Scientist: The target is a bacterial GIY-YIG nuclease family protein, and its site poses a mixed problem. A greasy patch (L29, V38, P40, I137, M153, V160) lies beside the aromatic W126 and W130, with charged D36, K128, E122 and D140 around it. A binder must cover the grease without stranding polar groups or mismatching charges.

Target sequence: MEKLIQNETDKLISDWKNRKDNLDGLIYLMFTKENDKVIPLYIGKTETIGKGDRNLSVNIKNLHTDFSKFARWGDGYSYHIGDLSAVVLTDHQENKINKKYTDWATSLFQKFPTNSPKLKQEVYFWTKAWGKDDIGIWNDFGKTRLTFLEYLMIGVASSVFPKALLNREGQNRG

The starting binder is a 68-residue minibinder, and it serves as the first parent sequence.

Starting binder sequence: DDDDDLEGLSPEDAAIRRRYKRLDRKIKRRVRKGKEVSDDDLIEQFTLWLKMNGANDEENSTRLPLDQ

The two are predicted to dock like this:
Amino acid sequence: MEKLIQNETDKLISDWKNRKDNLDGLIYLMFTKENDKVIPLYIGKTETIGKGDRNLSVNIKNLHTDFSKFARWGDGYSYHIGDLSAVVLTDHQENKINKKYTDWATSLFQKFPTNSPKLKQEVYFWTKAWGKDDIGIWNDFGKTRLTFLEYLMIGVASSVFPKALLNREGQNRG
Amino acid sequence: DDDDDLEGLSPEDAAIRRRYKRLDRKIKRRVRKGKEVSDDDLIEQFTLWLKMNGANDEENSTRLPLDQ
Repeated sequence: MEKLIQNETDKLISDWKNRKDNLDGLIYLMFTKENDKVIPLYIGKTETIGKGDRNLSVNIKNLHTDFSKFARWGDGYSYHIGDLSAVVLTDHQENKINKKYTDWATSLFQKFPTNSPKLKQEVYFWTKAWGKDDIGIWNDFGKTRLTFLEYLMIGVASSVFPKALLNREGQNRG
Repeated sequence: DDDDDLEGLSPEDAAIRRRYKRLDRKIKRRVRKGKEVSDDDLIEQFTLWLKMNGANDEENSTRLPLDQ
């Protein structure tokens, strides 16, 4: 159970329901650790507001309805945060297999397709409900809105960890 | 200004925030002098920022299972 995702998602829904309009969405990171150092694997975001007049985004609605739909290999959902299940299981829908998910599976799993998925190493997930007044990774930029925060994090992580990071867009590899 | 928000933090959290602040000044000084910033300093900045934002709190972070 992803209590962290549940708690942060509930903050967004409360903020939206009460019309406070302070929280832009979730910033999130998949990572591994090496000697207490963070090795980023994937950086992403999910916005609170989707299309239309103040409607919740589809991703936030889906998380609220079923938190087991968070990025879990082998649980069968797709088009979610870090959809690892698209290629890992032997019976997954072939028309939902793409290069992104294949690259993720190659990086993260000992082998695929398989009915007994095993990670190469322990993987961690971090997420935070991100507000309009939150200070980003570099103090000189001050308050940093969600999309810009994601860009800054991807730029730094792709420059320093060019082989580990799975992101392809917004990257700054040498 | 956010550095004055050390009140109410545990000693560990205050130490993390102070170390981040010192590292931020070091990086800014090197950039202003046109010097390179080492990969180790960028890795540490990234790690400290995540810890300040709850990645060091087991209640606010999770991990993917090793086996299914």

Colleague: One caution first: the structures and binding outcomes here all come from computation, and none has been measured.

Scientist: Trial 1 is N53M, on the binder's helix 3. Statement: N53M would impair recognition of the target. True?

Colleague: True, recognition is predicted to be impaired, so N53 stays. N53's backbone hydrogen-bonds to the target's W126, and its side chain rests on K128. M53 keeps that bond and also touches W126 and W130. The extra contact doesn't pay, perhaps because a greasy side chain suits the charged K128 less well than a polar one.

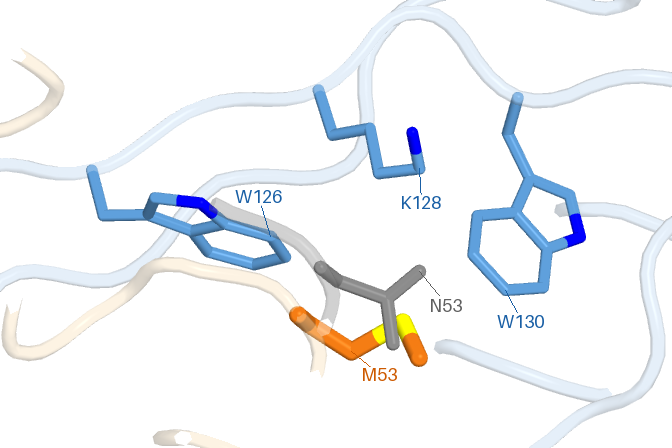
Close-up of N53M with the target's W126, K128 and W130; the old side chain is gray, the new one orange and the target's residues blue. These views use one predicted model apiece and draw its polar contacts as dashes; a bond that most other predictions lack is treated as absent in the text.

Scientist: Trial 2 is L64Q, in a binder loop. Might the L64Q variant be expected to bind the target more poorly?

Colleague: Yes, poorer binding is expected, and the parent sequence is unchanged. L64 lies against the target's W73, whereas Q64 has no reliably modelled position. Probably a polar amide is a weaker partner for that aromatic surface.

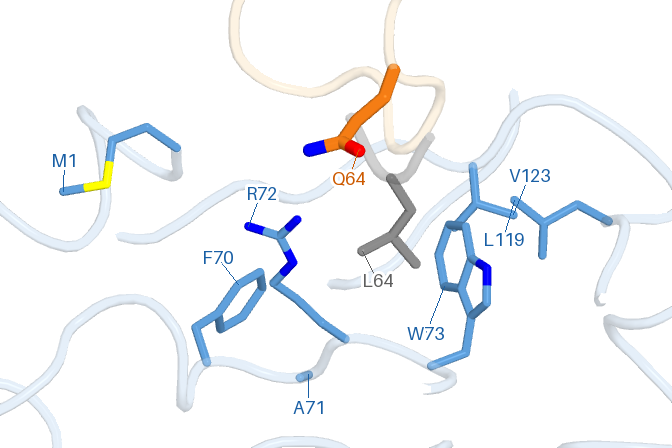
Close-up of L64Q, laid onto the earlier design's pose, with the target's W73, L119 and V123 among the residues drawn.

Scientist: Trial 3 joins T62I + P65F, on strand 1 and in the loop after it. Does the pair reduce the binder's predicted affinity for the target?

Colleague: Yes, it reduces it, so neither substitution is kept. T62 only grazes the target's Y124 and F125. I62 reaches I5 and pairs backbone to backbone with F125, while F65 makes just slight contact with W73. Elsewhere, the binder's F46 loses V38. That loss may contribute, but the trial can't say which substitution is responsible.

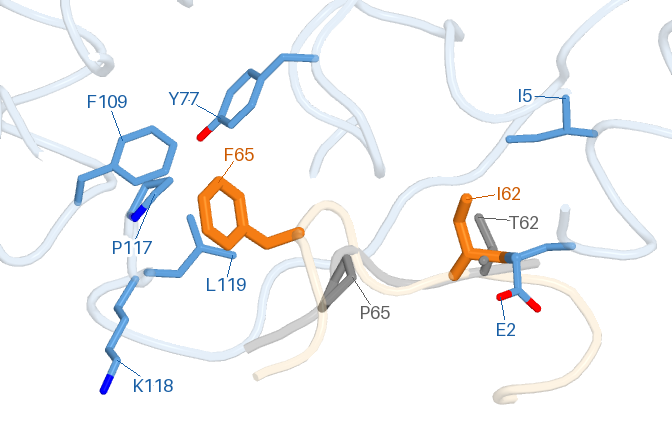
Close-up of T62I + P65F with the target's I5, F109, P117 and L119 among the residues drawn.

Scientist: Trial 4 is P65V alone. Is it predicted to help or hurt?

Colleague: Neither; predicted binding is about the same, and P65 stays. P65 has only a glancing contact with the target's L119, and V65 has no steady one. A position that touches so little probably has little to lose.

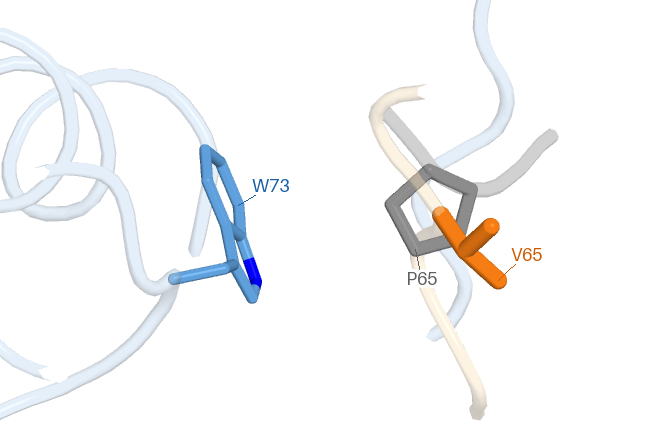
Close-up of P65V with the target's W73.

Scientist: Trial 5 is T62W, on strand 1. Statement: T62W would impair recognition of the target. True?

Colleague: True, impaired recognition is predicted, and T62 remains. Yet W62 gains many contacts: the target's M1, M30, I81, L84, V123, Y124 and F125, plus backbone pairing with V123. The contacts don't explain the loss. Fitting so large a side chain may carry a cost they don't show.

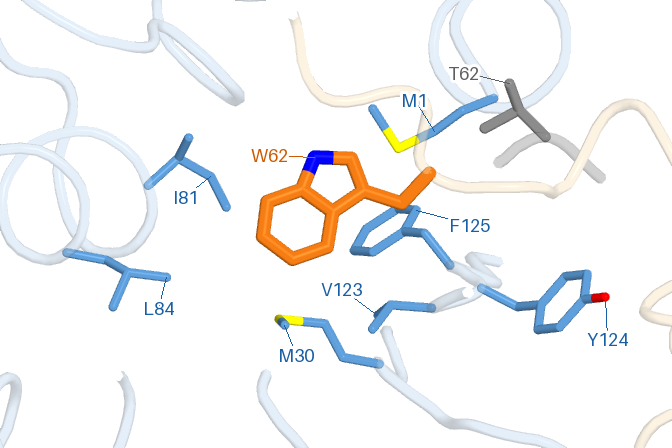
Close-up of T62W, with the old binder laid onto the new pose, and the target's M1, M30, I81, L84, V123, Y124 and F125.

Scientist: Trial 6 is L50K, on helix 3. Might the L50K variant be expected to bind the target more poorly?

Colleague: Yes, much poorer binding is expected, and L50 is retained. L50 sits against the target's L29, V38 and W126; K50 can't be placed with confidence. The likely reason is a charge put where the target offers grease.

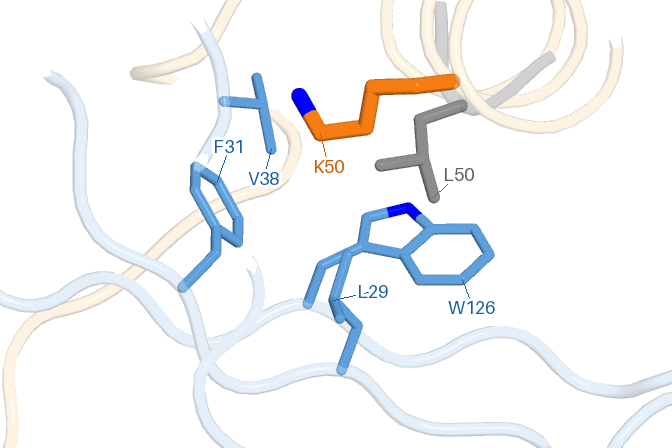
Close-up of L50K with the target's L29, F31, V38 and W126.

Scientist: Trial 7 joins D39I + R63H, on helix 3 and strand 1. Does the pair reduce predicted affinity?

Colleague: Yes, by a large margin, so both are dropped. D39 has only marginal contact with the target's V160, but R63 forms a salt bridge with E122. Neither replacement has a dependable modelled position. Losing the salt bridge is a plausible cause, though the two substitutions were never separated.

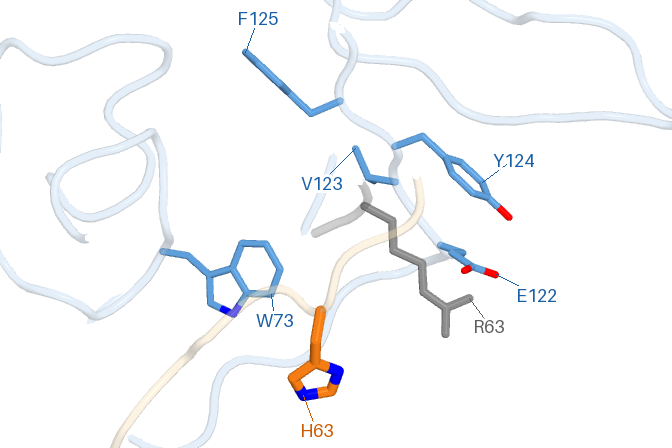
Close-up of R63H, laid onto the earlier design's pose, with the target's W73, E122, Y124 and F125 among the residues drawn.

Scientist: Trial 8 is F46K, on helix 3. Is it predicted to help or hurt?

Colleague: It hurts, and badly, in the prediction; F46 stays. F46 covers the target's V38, P40, I137 and M153. K46 has no trustworthy placement, and a charged chain is probably a poor match for that greasy surface.

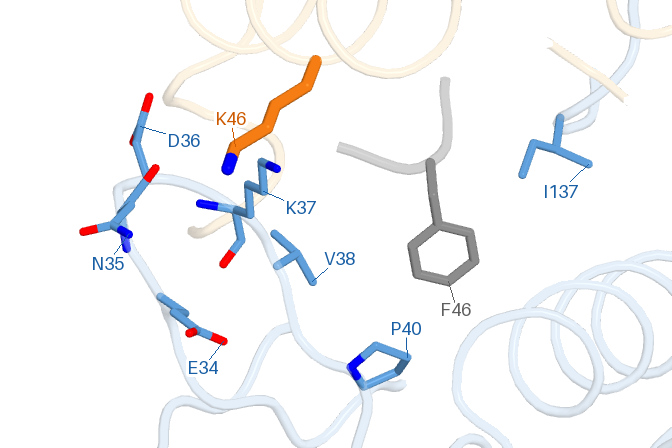
Close-up of F46K, laid onto the earlier design's pose, with the target's V38, P40 and I137 among the residues drawn.

Scientist: Trial 9 returns to helix 3 with N53L. Statement: N53L would impair recognition of the target. True?

Colleague: True, recognition is predicted to suffer, and N53 holds its place. L53 touches the target's W126, K128 and W130, as M53 does, but loses the backbone hydrogen bond to W126. The binder's F46 and W49 also lose contacts. Since M53 keeps that bond and still ranks worse, the shared problem may be a greasy side chain beside K128.

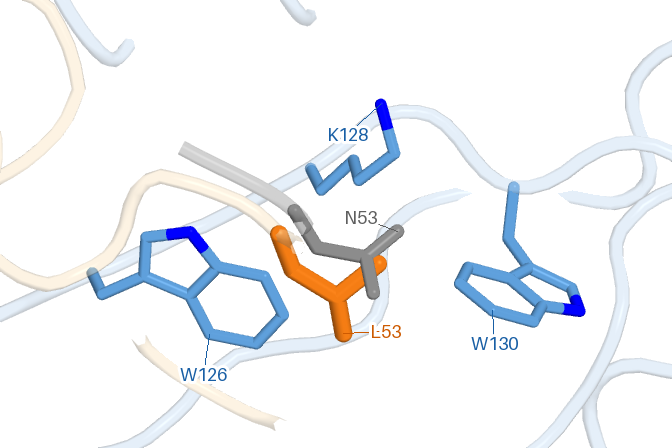
Close-up of N53L with the target's W126, K128 and W130.

Scientist: Trial 10 is T47I, also on helix 3. Might the T47I variant be expected to bind the target more poorly?

Colleague: Yes, poorer binding is expected, so T47 is kept. T47 touches the target's V38, and its side chain hydrogen-bonds to V38's backbone. I47 keeps the touch but has no hydroxyl for the bond, which probably matters. The binder's K28 also loses its salt bridge with D140.

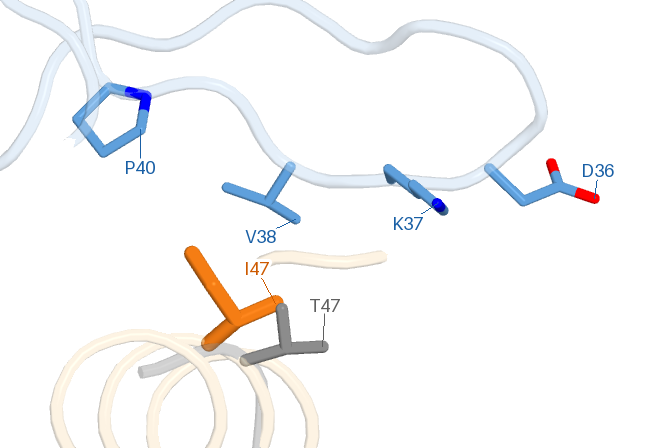
Close-up of T47I with the target's D36, K37, V38 and P40.

Scientist: Trial 11 is Q68I, at the binder's C-terminal end. Does Q68I reduce predicted affinity for the target?

Colleague: No, it raises it, and Q68I joins the parent sequence. Q68 has no steady contact. I68 meets the target's F109, P117 and L119, and pairs backbone to backbone with P117. A greasy side chain likely suits that greasy surface better than an amide.

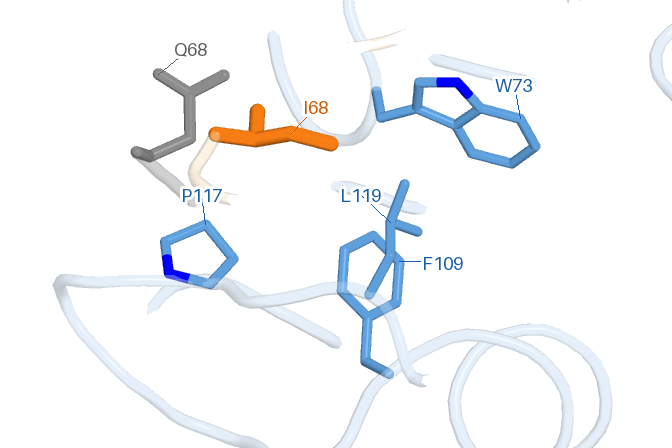
Close-up of Q68I with the target's W73, F109, P117 and L119.

Scientist: Trial 12, on that new parent, is S61E in strand 1. Is it predicted to help or hurt?

Colleague: It hurts, with a large predicted loss, so S61 stays. S61 lies against the target's W126. E61 turns to F31 and forms a salt bridge with K33, but the binder's N53 and N60 lose hydrogen bonds to K128 and E8. The new salt bridge apparently doesn't repay what is disturbed.

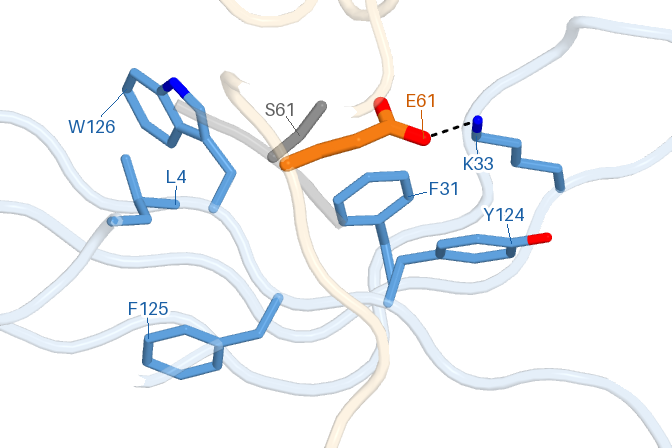
Close-up of S61E with the target's F31, K33 and W126 among the residues drawn.

Scientist: Trial 13 joins N60H + L66Q, both in loops. Statement: the pair would impair recognition of the target. True?

Colleague: Not true; recognition is predicted to improve, and both substitutions are carried forward. H60 gives up N60's side-chain bonds to the target's E8 and T127 backbone, keeps the backbone pairing with T127, and rests on K128. Q66 keeps L66's backbone pairing with L119 and adds a side-chain bond to L119's backbone. That added bond may help, but the trial doesn't divide the credit.

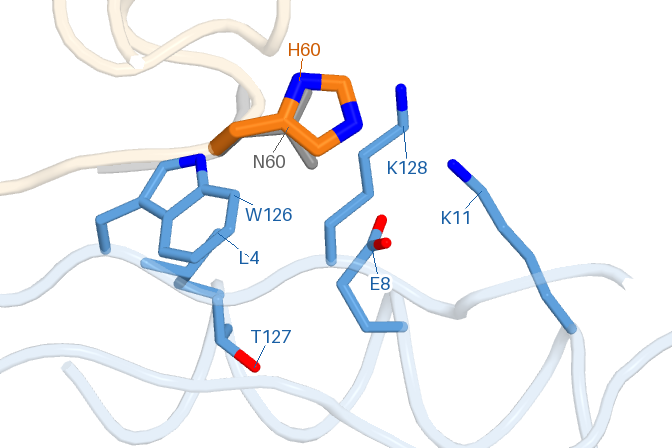
Close-up of N60H with the target's E8, T127 and K128 among the residues drawn.

Scientist: Trial 14 is A55F, in the loop after helix 3. Might the A55F variant be expected to bind the target more poorly?

Colleague: Yes, far poorer binding is expected, and A55 remains. A55 sits against the target's W126; F55 moves to F31 and V38. Meanwhile the binder's T47 loses its bond to V38's backbone, and K51 its salt bridge with D36. The larger ring probably disturbs its neighbours.

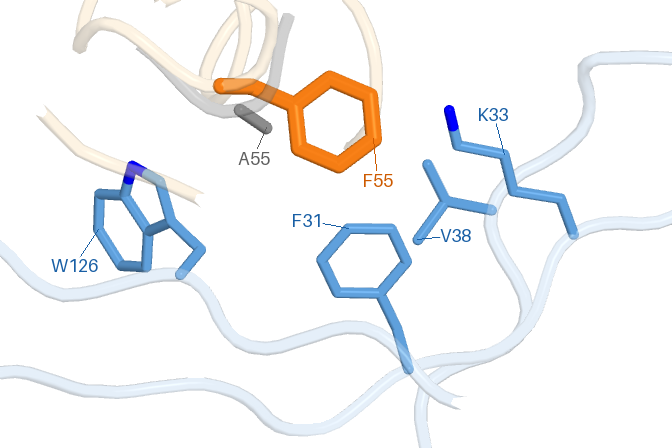
Close-up of A55F with the target's F31, K33, V38 and W126.

Scientist: Trial 15 is K28R, on helix 2. Does K28R reduce predicted affinity for the target?

Colleague: No, it leaves it about as is, and K28 stays. Either residue touches the target's D140 and forms a salt bridge with it. Both carry a positive charge, which is probably what counts.

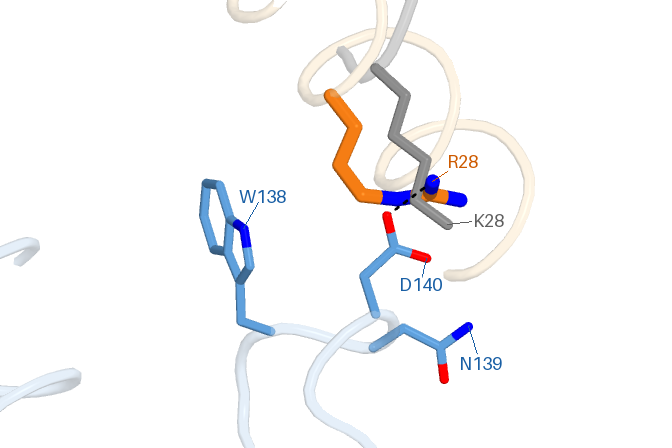
Close-up of K28R with the target's W138, N139 and D140.

Scientist: Trial 16 is I68F, at the position changed earlier. Is it predicted to help or hurt?

Colleague: Neither; binding is predicted to be similar, so I68 is retained. F68 keeps the backbone pairing with the target's P117 and touches Y77, Y79, F109, P117 and L119. Both side chains are greasy, which seems to be enough here.

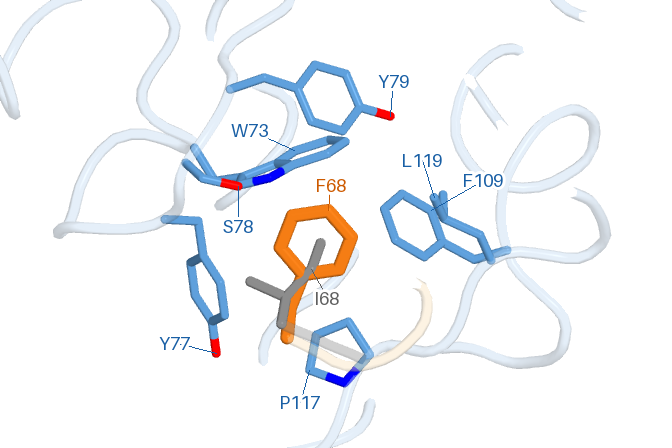
Close-up of I68F with the target's W73, Y79, F109, P117 and L119 among the residues drawn.

Scientist: Trial 17 joins K51E + D67S, on helix 3 and in the C-terminal loop. Statement: the pair would impair recognition of the target. True?

Colleague: Not true; recognition is predicted to hold steady, and the parent sequence keeps K51 and D67. K51 has a salt bridge with the target's D36, while E51 scarcely meets that like charge. S67 still touches K118, as D67 does. The contacts don't explain why losing the salt bridge costs so little.

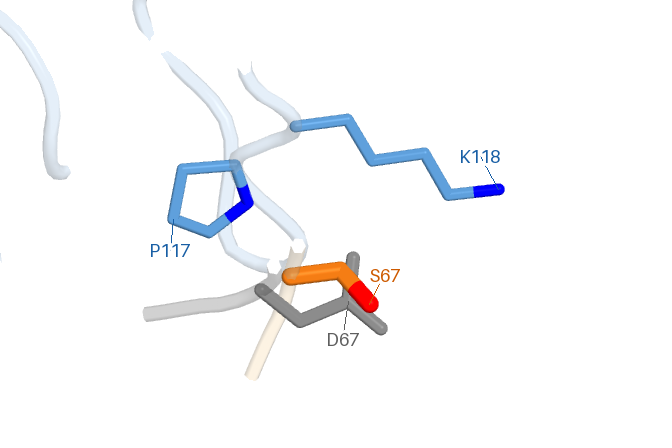
Close-up of D67S with the target's P117 and K118.

Scientist: Trial 18 is I43A, on helix 3. Might the I43A variant be expected to bind the target more poorly?

Colleague: No; it is expected to bind better, and I43A is carried forward. I43 touches the target's K37, V160 and F161, while A43 keeps only F161. The contacts don't explain the gain; perhaps a smaller side chain simply fits better.

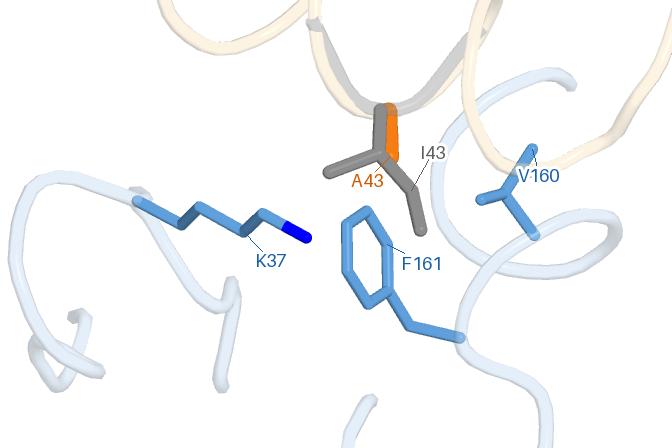
Close-up of I43A with the target's K37, V160 and F161.

Scientist: Which design is best overall?

Colleague: The one from trial 18, carrying Q68I + N60H + L66Q + I43A. It is predicted to bind far better than the starting binder.

Final binder sequence: DDDDDLEGLSPEDAAIRRRYKRLDRKIKRRVRKGKEVSDDDLAEQFTLWLKMNGANDEEHSTRLPQDI

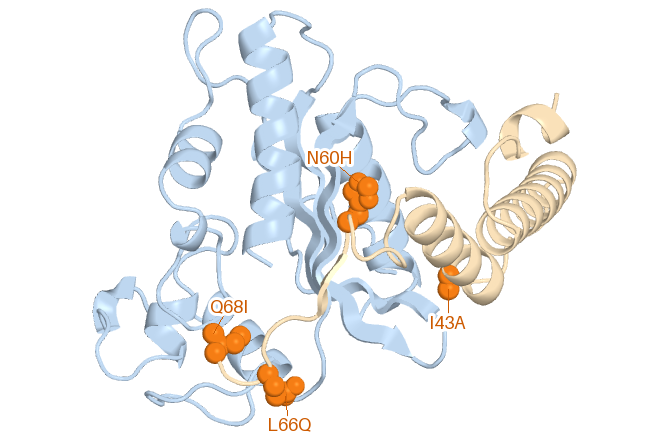
The whole final complex, with the target pale blue, the binder pale orange, and the side chains that differ from the start as orange spheres.

Scientist: So what does this target want from a binder?

Colleague: The predictions favor a greasy core on helix 3. F46 and L50 cover the patch around V38, and lysine at either is heavily penalized. W49 lies there too, against W126, W130 and M153, though it is never varied. Size matters around that core: alanine is favored at 43 over isoleucine, and at 55 over phenylalanine.

Polar groups belong at certain spots. T47 is favored for its bond to V38's backbone, and N53 beside K128 over methionine or leucine. At 28, either positive residue suits D140. R63 probably matters for E122, though it was changed only alongside D39. The salt bridge from K51 to D36 looks less critical, again from a paired trial.

Along the strand and C-terminal loop, the predictions favor leucine over glutamine at 64 and a greasy residue at 68, where isoleucine and phenylalanine do equally well. H60 and Q66 are favored as a pair. Avoid glutamate at 61 and tryptophan at 62; position 65 accepts proline or valine. Above all, more contacts don't guarantee a better prediction: T62W gains many and ranks worse, while I43A loses some and ranks better.